# Mutations in a minibinder against a Streptomyces amidohydrolase

The starting design was a 71-residue minibinder that laid its β-sheet across two helices and a loop of its target, an amidohydrolase family protein from an unclassified Streptomyces. All structures and binding outcomes here were computed, and none came from an assay.

Target: MNTLLITAVRVIAGPADRVTADGAVLVDESTGAVSAVGPAAELDATVDPQVPRLRCPGATVLPGMTDCHVHLAFDSGPDPIGTTAQATPAELSAGMAERARQLLTAGVTTLRDLGDRDALAVSLRSAITSGALPGPRILTATAPLTSHGGHCGFLGGEVTTDDDIRARIAHNASLGADVITTMTRNFSPCAVTLGRSIQTGRSAWRRSRRSRAVKEAVLIDRPPARRGGVRPCSRGR

Starting design: MRKIRIKNYEFEVGELGNYPIIFVFRYNDDGRLLHRRVIALKNLSYTDEEIRKILEEVAKLKKPPKIMIID

The binder's L16, I21 and F23 gathered around the target's L133, while its V38 and I69 rested on the helix carrying A90, A94 and E98. Salt bridges joined binder E12 to target R101 and binder R36 to target E98. Throughout, residues numbered above 71 are the target's and the rest are the binder's.

## Y to I at position 19, R to P at position 36

Y19 had lain against P89, A90 and S93, and R36 had paired with E98. The combination was predicted to be strongly deleterious, leaving no reliable binding mode. Proline probably disrupted the strand's hydrogen bonding, although neither mutation was tested alone.

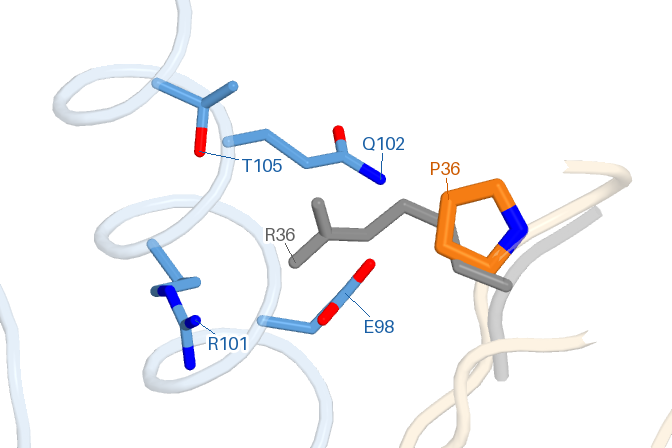
R to P at position 36, overlaid on the earlier pose, with the old side chain gray, the new orange, and target E98, R101, Q102 and T105 blue. Here and below, any dashes link polar atoms that lie close in one sampled model; the description keeps to bonds found in a majority of the models.

## I to M at position 67

I67 had only grazed E91, A94 and G95. With methionine, the variant was predicted to bind more weakly. M67 settled against E91 and A94, but E15 lost its backbone hydrogen bond to A132 and I21 left L133, suggesting that the longer side chain shifted the sheet.

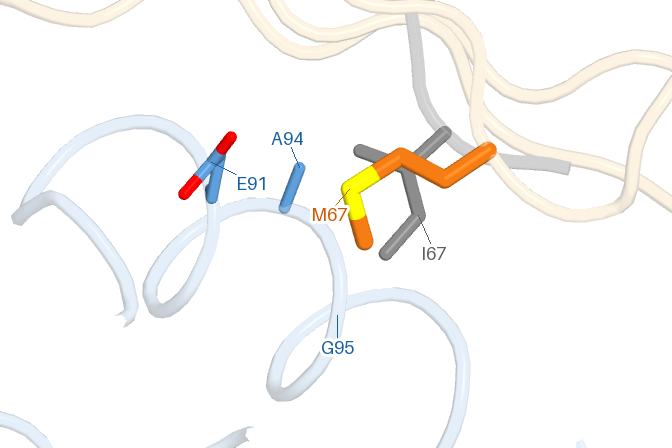
I to M at position 67, beside target E91, A94 and G95.

## A to V at position 40

A40 had sat just within reach of A90 and A94. The predicted effect of valine was strongly negative, and the binder could not be placed with confidence. A branched side chain may not fit so close to the helix.

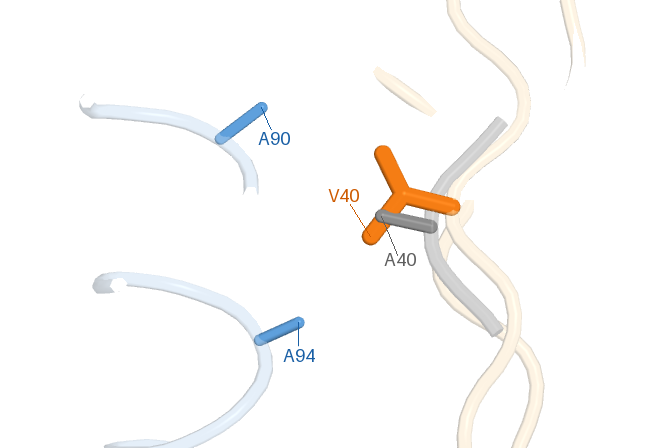
A to V at position 40, facing target A90 and A94.

## M to I at position 1, A to S at position 40

M1 had rested on P134, and A40 had brushed A90 and A94. This pair was predicted to be deleterious. I1 reached A132, L133 and P134, while S40 kept alanine's light contacts. Partly burying a hydroxyl could have been costly, but the contacts did not settle the cause.

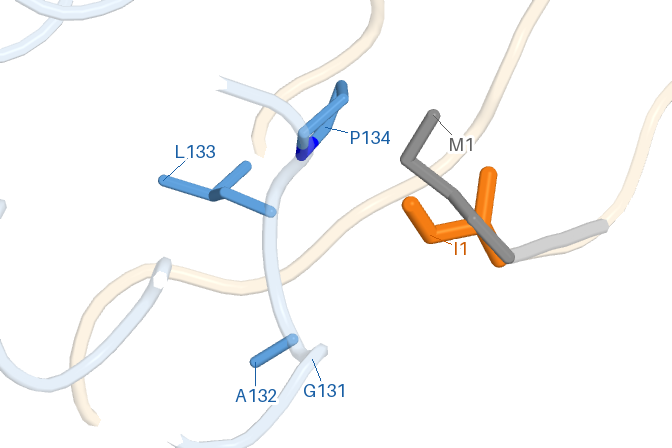
M to I at position 1, with the old binder overlaid on the new pose, near target G131, A132, L133 and P134.

## I to W at position 67

Tryptophan replaced the isoleucine that skimmed E91, A94 and G95, and binding was predicted to weaken. W67 leaned on E91, but L16 parted from L133 and R36 lost its salt bridge. Extra bulk here again seemed to disturb distant contacts.

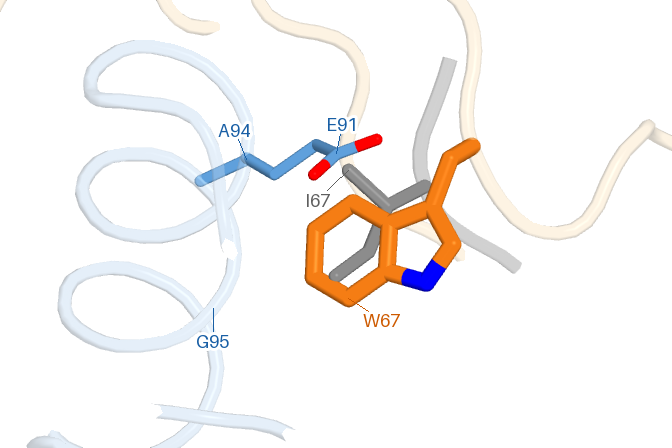
I to W at position 67, beside target E91, A94 and G95.

## Y to Q at position 19, P to Y at position 20

Y19 had covered P89, A90 and S93, whereas P20 had no lasting target contact. The pair was predicted to be beneficial and entered the working design. Q19 only brushed A90 and S93, Y20 stayed off the target, and K42 now met A90. Removing proline may have regularized the strand, though its contribution was not isolated.

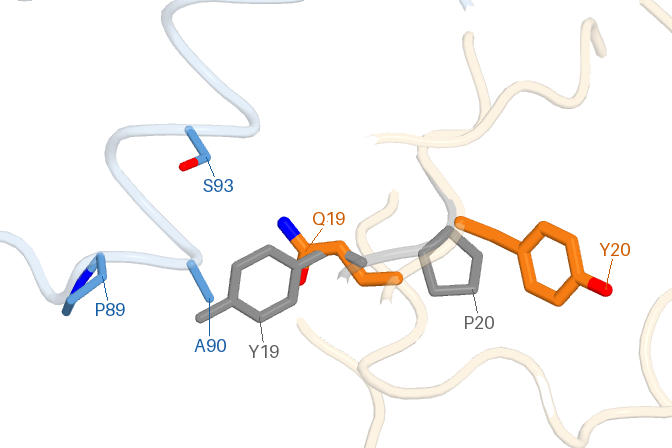
Y to Q at position 19 and P to Y at position 20, with target P89, A90 and S93.

## F to G at position 25, I to M at position 67

In the working design, F25 grazed R101 and I67 lay on G95. The predicted effect was neutral, and neither mutation was kept. G25 made no stable contact, M67 met E91 and A94, and R36 lost its salt bridge. The contacts did not explain why methionine was tolerated this time.

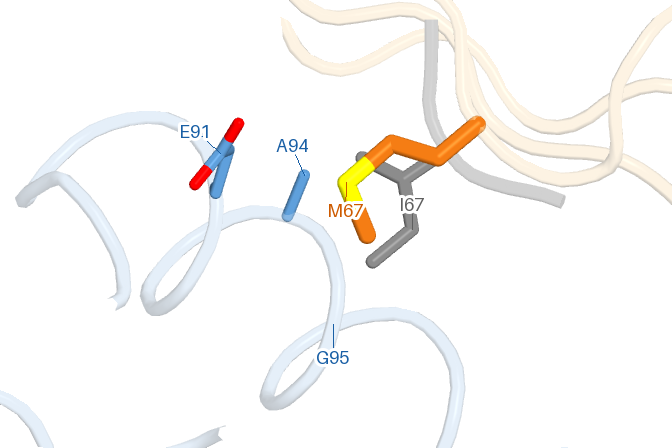
I to M at position 67, near target E91, A94 and G95.

## Q to L at position 19

Q19 had made glancing contact with A90 and S93. The leucine variant was predicted to bind more tightly and became the working design. L19 packed against A90, whose methyl group probably suited a nonpolar neighbor better than an amide.

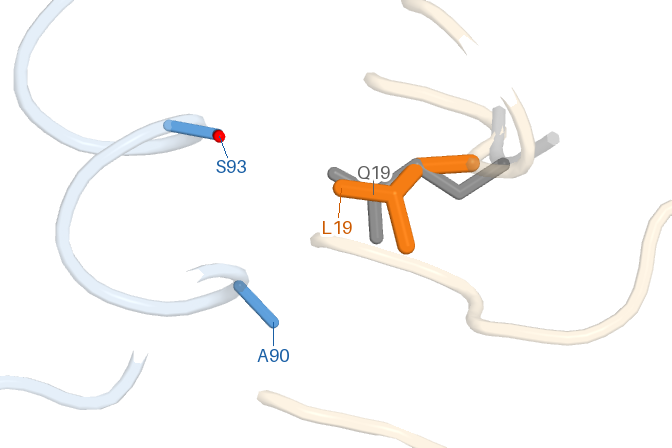
Q to L at position 19, beside target A90 and S93.

## L to S at position 19, V to S at position 38

L19 had covered A90, and V38 had contacted A94 and E98. The two serines were predicted to be strongly deleterious. No dependable complex emerged, plausibly because two nonpolar contacts were removed at once.

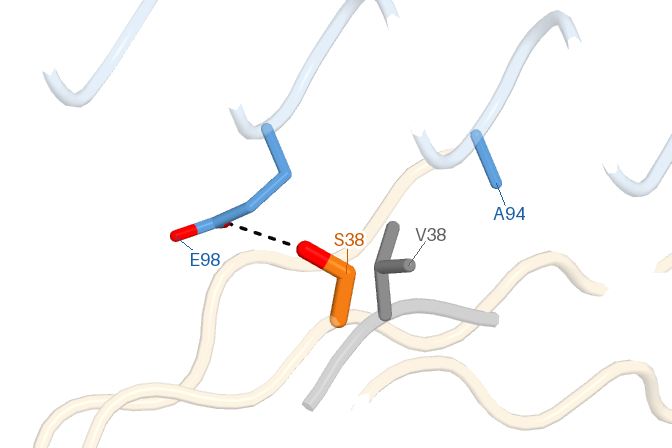
V to S at position 38, facing target A94 and E98.

## E to F at position 15, I to K at position 69

E15 had hydrogen-bonded to A132, backbone to backbone, and I69 had rested on A90 and E91. This variant was predicted to bind much more weakly. F15 preserved the backbone bond, but K69 disengaged and R36 lost its salt bridge. That pointed toward the missing isoleucine, without excluding an effect of phenylalanine.

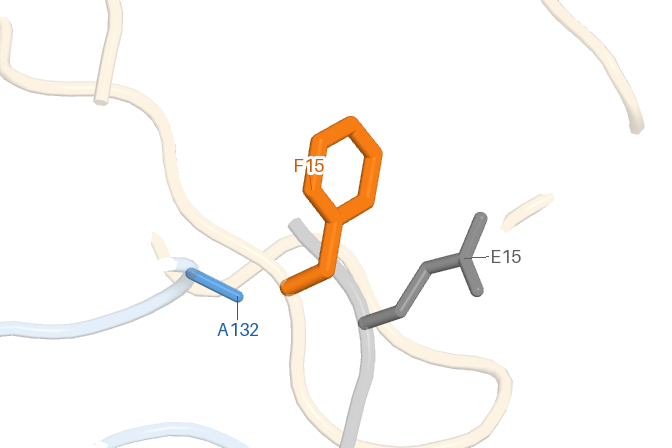
E to F at position 15, beside target A132.

## E to W at position 12, R to Q at position 36

E12 had formed a salt bridge with R101. R36 had paired with E98 and touched Q102, but also sat near the like-charged R101. The predicted effect was positive, and both mutations joined the working design.

W12 lay against R101 and P134, Q36 hydrogen-bonded to R101, and F25 also closed onto that arginine. Aromatic packing and relief of charge repulsion may together have outweighed the two lost salt bridges.

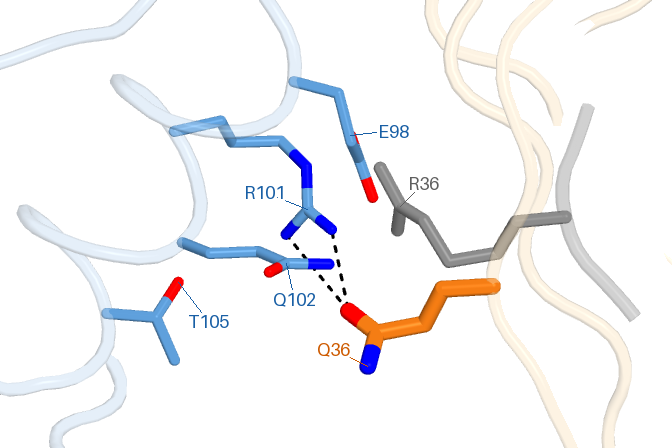
R to Q at position 36, with target E98, R101, Q102 and T105.

## V to Q at position 38

V38 had sat against A94 and E98. Glutamine was predicted to be deleterious. It still touched A94 and gained a hydrogen bond to that residue's backbone, but no longer packed against E98. The bond probably did not repay the cost of burying an amide.

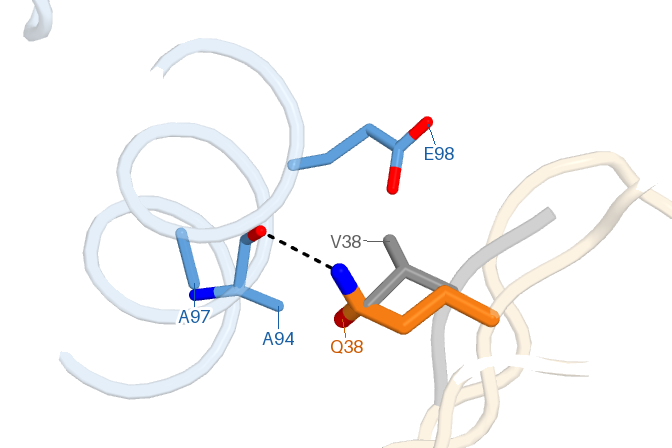
V to Q at position 38, facing target A94, A97 and E98.

## Y to W at position 27, K to L at position 42

Y27 had no persistent target partner, while K42 reached A90 from a loop. Predicted binding was much weaker, with no trustworthy placement of the binder. Leucine may have unsettled the loop, or tryptophan the sheet, but the cause remained unclear.

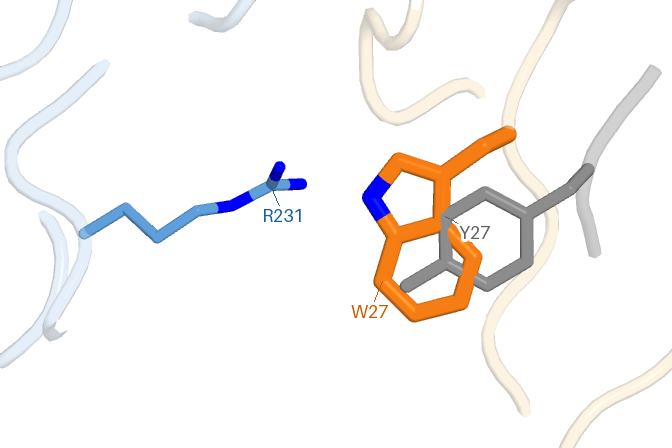
Y to W at position 27, overlaid on the earlier pose, with target R231.

## E to F at position 15, F to D at position 23

E15 had supplied the backbone bond to A132, and F23 had spanned A97, E98, R101, L133 and P134. The predicted effect was strongly negative, and no well-defined pose survived. A carboxylate in this largely nonpolar pocket was the likelier cause, although the other variant carrying F15 had also fared badly.

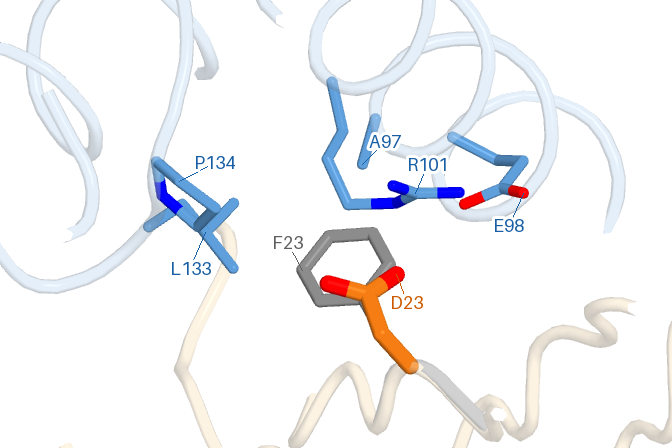
F to D at position 23, overlaid on the earlier pose, among target A97, E98, R101, L133 and P134.

## F to Y at position 23, R to F at position 32

F23 had filled the pocket between helix and loop, while R32 had no regular target contact. The pair was predicted to be neutral and was not retained. Y23 kept the same partners and F32 gained none, suggesting that the pocket accepted either ring.

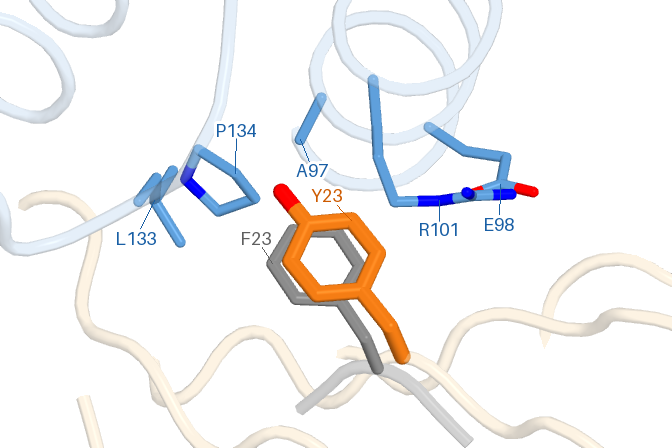
F to Y at position 23, among target A97, E98, R101, L133 and P134.

## I to V at position 69

I69 had contacted A90 and E91. Valine left predicted binding about the same, so the working design stood. V69 retained both partners, implying that isoleucine's extra carbon was dispensable.

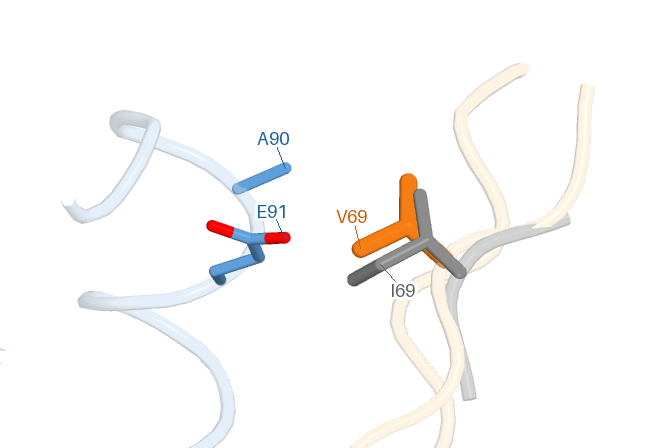
I to V at position 69, beside target A90 and E91.

## The final design and what the target favors

The best design carried W12, L19, Y20 and Q36, and was predicted to bind much more tightly than the start, through a confidently modelled interface.

Final design: MRKIRIKNYEFWVGELGNLYIIFVFRYNDDGRLLHQRVIALKNLSYTDEEIRKILEEVAKLKKPPKIMIID

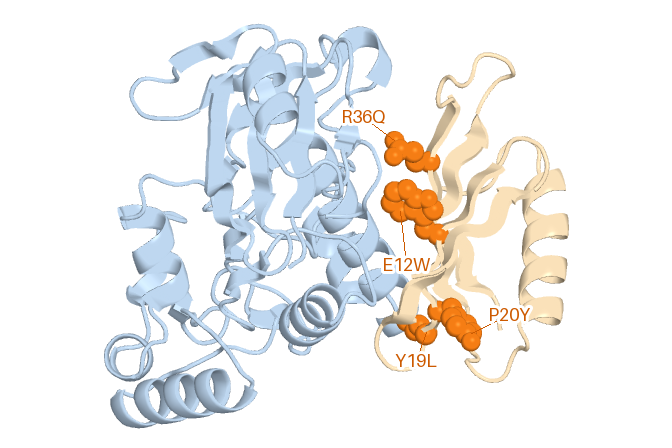
The final complex, with the target pale blue, the binder pale orange, and side chains differing from the start as orange spheres.

The predictions favored a largely nonpolar sheet face: an aromatic ring at binder position 23, L16 and I21 against target L133, and aliphatic residues at 19, 38 and 69 along the target's alanine-rich helix. The backbone at 15 held A132, and K42 touched A90. Around target R101, they preferred tryptophan at 12 combined with neutral glutamine at 36 over the original charged pair.

They disfavored valine in place of the small alanine at 40, glutamine at 38 and, as single mutations, larger residues at 67. Proline within a strand, serines at 19 and 38, and charges at 23 or 69 also looked unfavorable, though that evidence came only from paired mutations.